# Side-chain swaps in a minibinder against a Kocuria ArsR/SmtB family transcription factor

The target is an ArsR/SmtB family transcription factor from Kocuria, possibly a single domain of the protein. The site spans helices, strands and the loops between them.

Target sequence: MSTATLTHTSALSRLGHALSDDARTRILLALREAPARPSELAGALGVSKQVMSNQLACLRGCGLVTATAEGRNVWYVLAEPRLGQALGDLLELTLTLDPDCCSAEGCTCT

Starting binder, 80 residues: SLRFKSYEEFSDWAYERVTEARNDGVSEERLEEILRELQEVRRELLEAGAGRRYMNFVRYAIRTAEFYLRIKRRKREEQQ

Structure prediction before any mutation:
Amino acid sequence: MSTATLTHTSALSRLGHALSDDARTRILLALREAPARPSELAGALGVSKQVMSNQLACLRGCGLVTATAEGRNVWYVLAEPRLGQALGDLLELTLTLDPDCCSAEGCTCT
Amino acid sequence: SLRFKSYEEFSDWAYERVTEARNDGVSEERLEEILRELQEVRRELLEAGAGRRYMNFVRYAIRTAEFYLRIKRRKREEQQ
């Protein structure tokens, strides 16, 4: 087993962890469309400012988003330009494979 | 006719421009040029009937270039 294989597995697992939360996933999907401010994201997702701040800090710490200052505003963008396309591909795959994966009998991934 | 032989070639070309647009050192003039290039390619892709992957990425690239151009212009205005 190569070191490169273990590194790729770890990187994918970190992305999976980030995507395991509904709010973080919705944030990433929204940023796929356009840069956004925390207040806009909180409003669109129906979550408190505190929840949004915590989730953006997590995503920033994971390297999935970056912040750009504009005066007193802070704008968030996807850190990797190709992330939006990758998320779109994943959505198409998961919608066609098994929409009830975690609700299936014998599933322990929840 | 399309200037790209494949999605990968288009994607690499657009990725380079998005990356450049996000670079703090890019000039306002270069950002304007990047935006014009991306808009021209978008028109070419539309005319050629390019698929959803092409159109999604070029739209993302255009919106990104527009965003950073706005940021650059705002910073210039704040320094006046």

On the target, helices supply Arg32, Glu33, Arg82, Gln85 and Asp89; strands supply Thr68, Glu70, Trp75 and Val77; and loops supply Pro35, Ala79, Glu80 and Pro81. The binder meets this surface with helices 1 and 3. Each variant is made from, and compared with, the best design so far, called the incumbent. All structures and binding effects described here are predictions, and none are measured.

## 1. R22M

R22M is computed to be favorable. In binder helix 1, Arg22 hydrogen-bonds to the backbone of target Leu78 and Ala79, whereas Met22 only grazes target Val77, Leu78, Ala79 and Pro81. A salt bridge from binder Arg52 to target Glu92 also disappears. These losses do not explain the gain, though an uncharged side chain may suit this largely nonpolar patch. Met22 is carried forward.

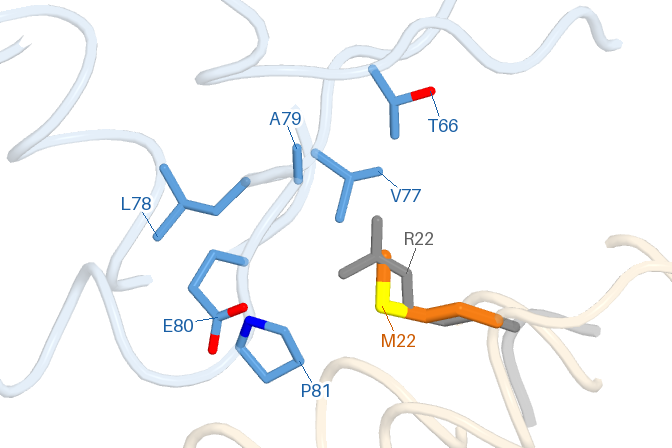
R22M near target Val77, Leu78, Ala79 and Pro81, with the old side chain in gray, the new one in orange and target residues in blue. Each close-up shows one of several predicted models, with close polar atoms joined by dashes; a bond that most other predictions lack is treated as absent in the text.

## 2. Y60F/R63F/F67R

This variant comes out far behind in the prediction, with no reliable placement on the target. In the incumbent's helix 3, Tyr60 rests on target Pro81, Arg63 bonds to the backbone and carboxylate of target Glu33, and Phe67 lies against target Pro35, Thr68, Trp75 and Val77. Putting a charge on that mostly nonpolar surface could be costly, but no swap is tested alone.

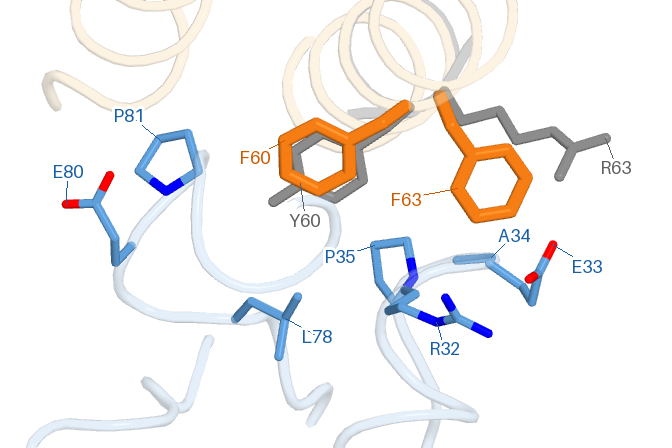
Y60F and R63F, overlaid on the earlier design's pose, near target Arg32, Glu33, Pro35 and Pro81.

## 3. Y60V/I71R/R74K

The combination is computed to be strongly unfavorable and yields no dependable pose. Within binder helix 3, it shortens the side chain covering target Pro81, adds charge where Ile71 meets target Thr68 and Glu70, and replaces the Arg74 that pairs with that glutamate. Any of these could contribute.

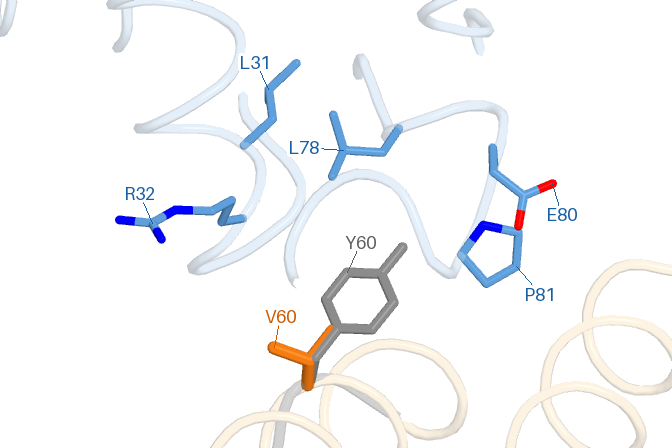
Y60V, superposed on the earlier design's pose, near target Leu31, Arg32 and Pro81.

## 4. S11T

S11T falls far behind in the prediction, leaving the binder's placement uncertain. Ser11, in binder helix 1, hydrogen-bonds to target Arg82. Threonine keeps a hydroxyl but adds a branching methyl group, which suggests that space or hydroxyl orientation is tightly constrained here.

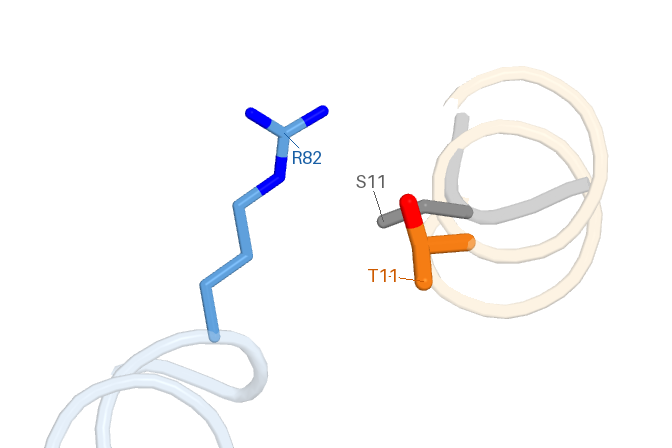
S11T beside target Arg82.

## 5. T64I

The prediction puts T64I ahead. Thr64, in binder helix 3, has no persistent contact with the target, while Ile64 packs against target Pro35. A larger, nonpolar side chain suits the hydrocarbon ring of proline, and this added packing probably accounts for the gain. The incumbent now carries R22M/T64I.

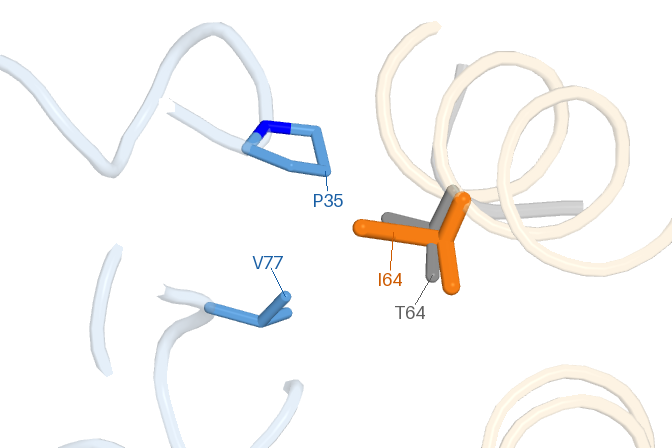
T64I near target Pro35 and Val77.

## 6. S11R/Y15W/F57Y

These swaps are computed to be very unfavorable, and no trustworthy pose emerges. In binder helix 1, Ser11 hydrogen-bonds to target Arg82, while Tyr15 hydrogen-bonds to target Glu80 and lies across Glu80, Pro81 and Arg82. Phe57 of helix 3 makes only glancing contact. All three side chains grow, and Arg11 would bring like charges together, so crowding or repulsion is plausible.

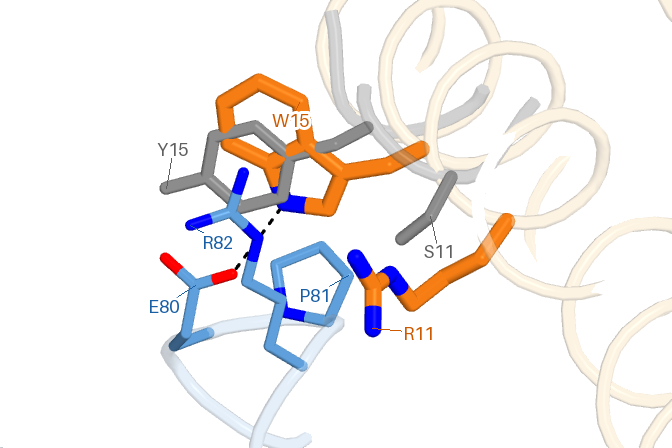
Y15W and S11R near target Glu80, Pro81 and Arg82.

## 7. Y68W

Y68W comes out far behind in the prediction. Tyr68 of binder helix 3 brushes target Thr66, Thr68 and Val77, and Trp68 makes firmer contact with Thr68. However, binder Ile71 loses its packing on that threonine, and binder Arg74 loses its salt bridge to target Glu70. The larger ring seems to gain its contact at its neighbors' expense.

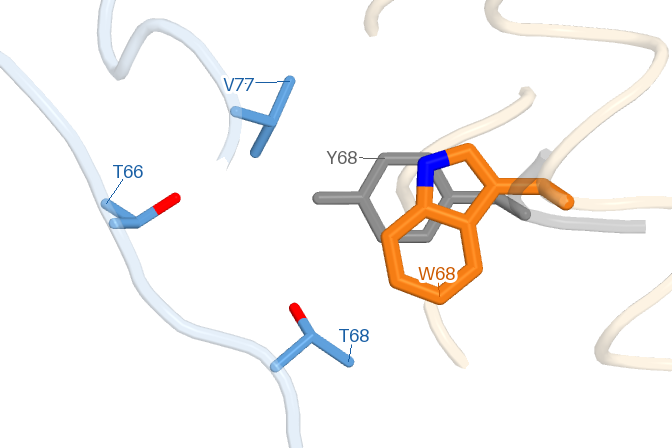
Y68W facing target Thr66, Thr68 and Val77.

## 8. S11H

A large computed penalty makes S11H unfavorable, and the complex has no well-defined arrangement. Binder Ser11 engages target Arg82 through both backbone and side chain. Histidine can form hydrogen bonds, but its ring is probably too bulky for so close an approach, in keeping with the threonine result.

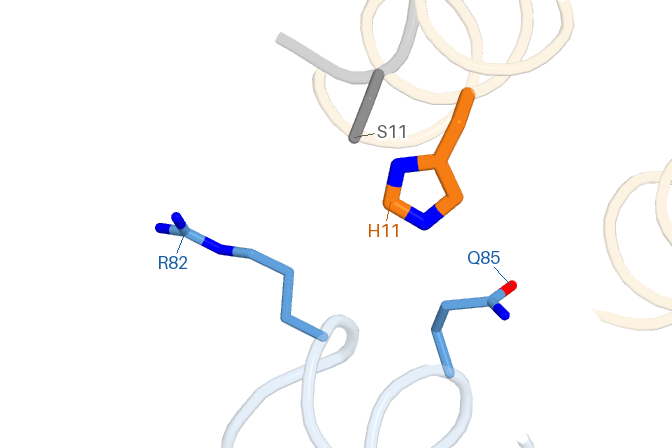
S11H near target Arg82 and Gln85.

## 9. Y15Q/N56H/F67W

The prediction places this variant far behind, without a credible pose. Binder Gln15 gives up the aromatic ring that covers target Glu80, Pro81 and Arg82. In helix 3, Trp67 enlarges the ring seated against target Pro35 and Trp75, and His56 replaces an asparagine that just reaches target Gln85. The individual effects cannot be separated.

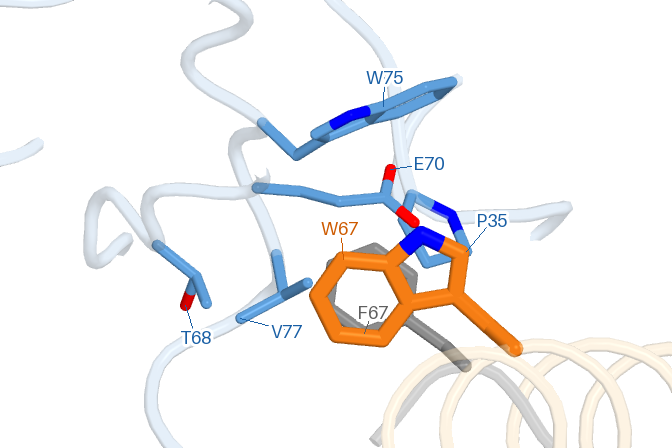
F67W near target Pro35, Thr68, Trp75 and Val77.

## 10. S11T

Made this time with Ile64 present, S11T is again computed to be strongly unfavorable. Binder Thr11 loses serine's hydrogen bonds to target Arg82 and only skims Arg82 and Gln85. Binder Tyr7 gains packing on Gln85, but binder Arg53 loses its backbone hydrogen bond to Gln85 and its salt bridge to target Asp89. The extra methyl group appears to disturb this whole end of the interface.

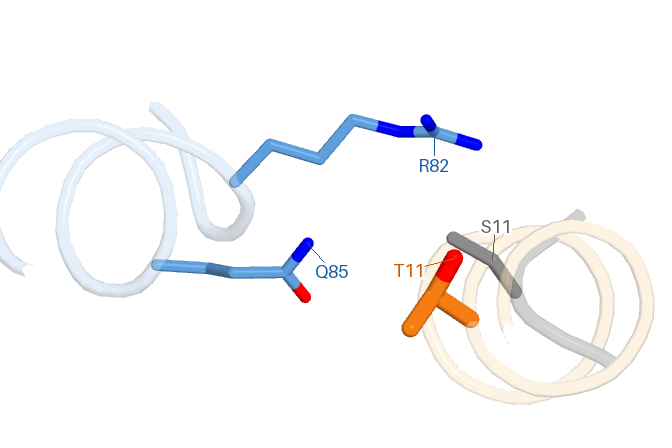
S11T beside target Arg82 and Gln85.

## 11. S11R/D12S/I71Q

This set comes out far behind in the prediction and cannot be placed reliably. In helix 1, it replaces binder Ser11 and Asp12, which hold target Arg82 through hydrogen bonds and a salt bridge, respectively. In helix 3, a polar glutamine replaces the Ile71 that lies against target Thr68 and Glu70. The outcome fits the other serine swaps, although Arg11 is not isolated.

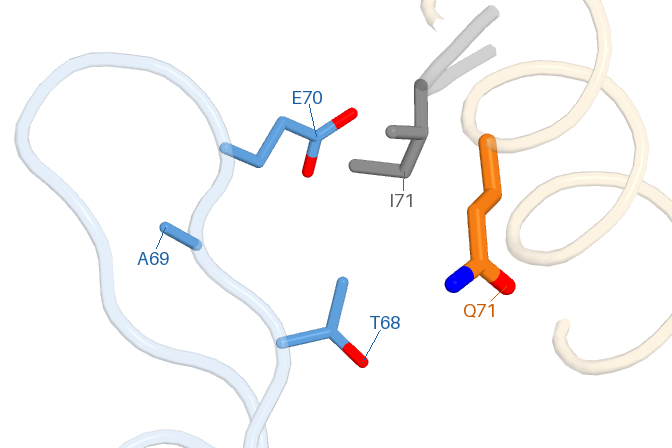
I71Q near target Thr68, Ala69 and Glu70.

## 12. D12S/Y60L/Y68S

Together these swaps are computed to be highly unfavorable, with the pose unresolved. Binder Ser12 lacks the charge to pair with target Arg82. In helix 3, Leu60 removes the ring lying on target Arg32 and Pro81, and Ser68 removes another near the target's strands. Lost charge pairing and lost packing are both possible causes.

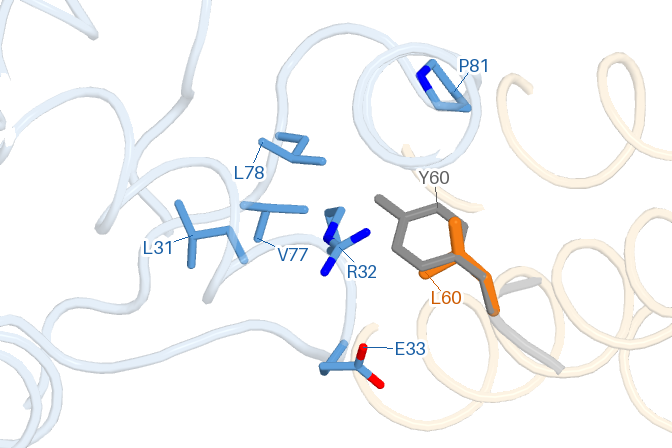
Y60L, laid onto the earlier design's pose, near target Arg32, Glu33 and Pro81.

## 13. W13F/T19V/N56D

This variant comes out ahead in the prediction. In binder helix 1, neither Trp13 nor Phe13 holds a target contact, and Val19 grazes target Pro81 as Thr19 does. In helix 3, Asp56 gives up asparagine's faint contact with target Gln85. The contacts do not explain the gain. An effect on the binder's own fold is possible, and no swap can be credited alone. All three join Met22 and Ile64 in the incumbent.

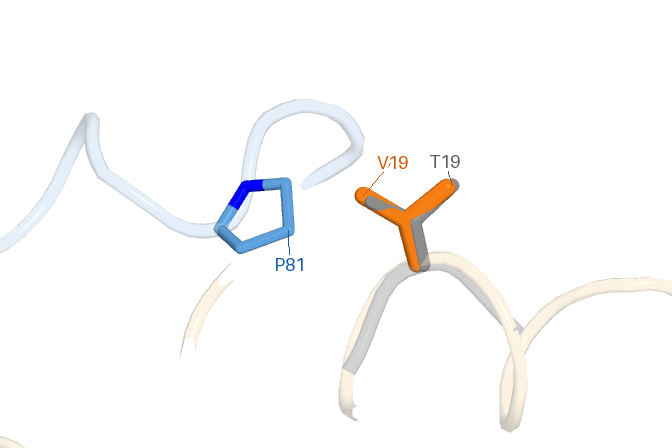
T19V beside target Pro81.

## 14. D12N/R53L/R63M

The variant is computed to be unfavorable. Binder Asn12, in helix 1, reduces the salt bridge with target Arg82 to a hydrogen bond. In helix 3, Leu53 loses the salt bridge to target Asp89 and retains only a light touch on Gln85. Met63 trades a hydrogen bond to the target Glu33 backbone for packing on Glu33, Ala34 and Pro35. Binder Tyr60 and Ile64 also lose contact with target Arg32 and Pro35, respectively. The new packing apparently cannot offset these combined losses.

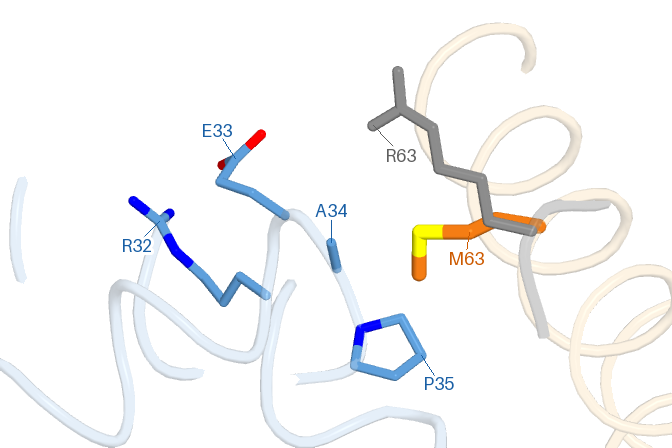
R63M near target Arg32, Glu33, Ala34 and Pro35.

## 15. R42E

R42E is computed to be roughly neutral. Position 42 lies in binder helix 2, and neither side chain keeps a contact with the target, which probably explains why reversing the charge matters so little. The incumbent retains Arg42.

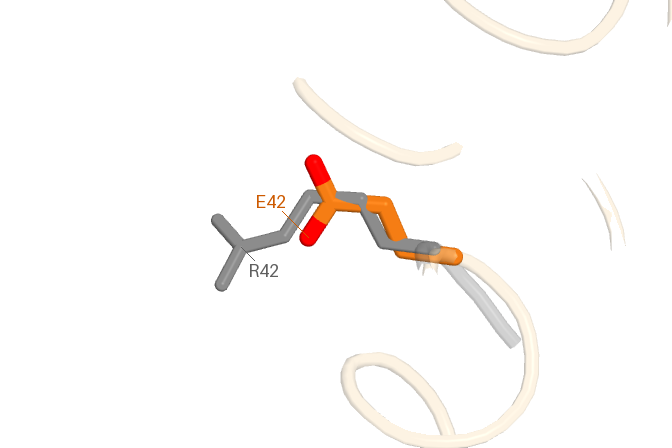
R42E, with no target residue close enough to be drawn.

## 16. E66K

E66K comes out about level in the prediction. Although position 66 belongs to binder helix 3, neither glutamate nor lysine engages the target steadily, so the charge seems to have little bearing on the interface. Glu66 stays.

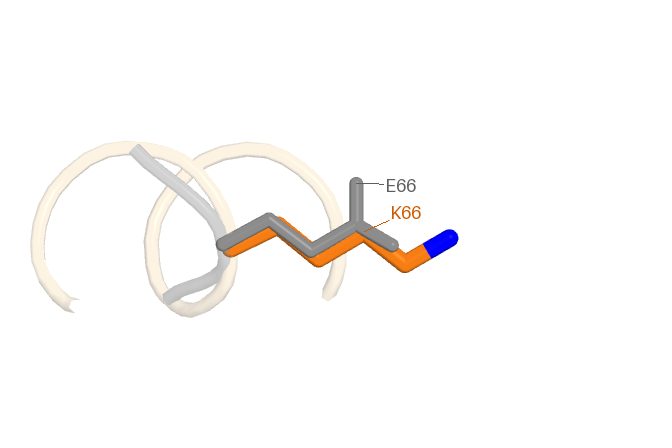
E66K, with no target residue within drawing range.

## Final design

The best design is variant 13, which carries W13F/T19V/R22M/N56D/T64I. It comes out far ahead of the start in the prediction, and its interface is modelled with confidence.

Final sequence: SLRFKSYEEFSDFAYERVVEAMNDGVSEERLEEILRELQEVRRELLEAGAGRRYMDFVRYAIRIAEFYLRIKRRKREEQQ

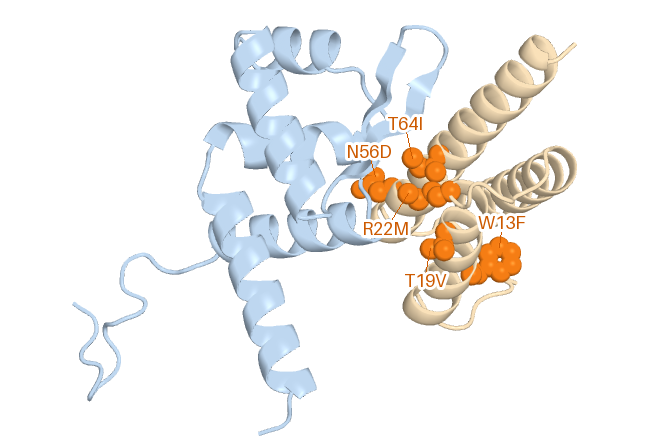
The final complex, with the target in pale blue, the binder in pale orange and side chains that differ from the start as orange spheres.

## What the target wants from a binder

Around target Arg82, the predictions favor a small serine at binder position 11, with acidic Asp12 beside it. The evidence for serine is the most direct, since threonine and histidine each carry a large computed penalty on their own.

Along the target's loops and strands, the predictions favor nonpolar and aromatic side chains. Binder Met22 on target Ala79 and binder Ile64 on target Pro35 each come from an individually favorable swap. Binder Tyr15, Val18 and Tyr60 cover target Pro81, Phe67 sits against target Pro35, Thr68, Trp75 and Val77, and Ile71 meets target Thr68 and Glu70.

Polar contacts complete the modelled interface. Binder Arg53 pairs with target Asp89, and binder Arg70 and Arg74 pair with target Glu70. Binder Arg63 hydrogen-bonds to the target Glu33 backbone, while binder Tyr7 hydrogen-bonds to target Gln85, against which binder Phe57 also packs. Most of these aromatic and charged residues are changed only in groups, so their separate contributions remain uncertain.

The predictions argue against added bulk at binder position 11, tryptophan at 68, and replacing several of the aromatic or charged contacts at once. Charge reversals at binder positions 42 and 66 are expected to make little difference.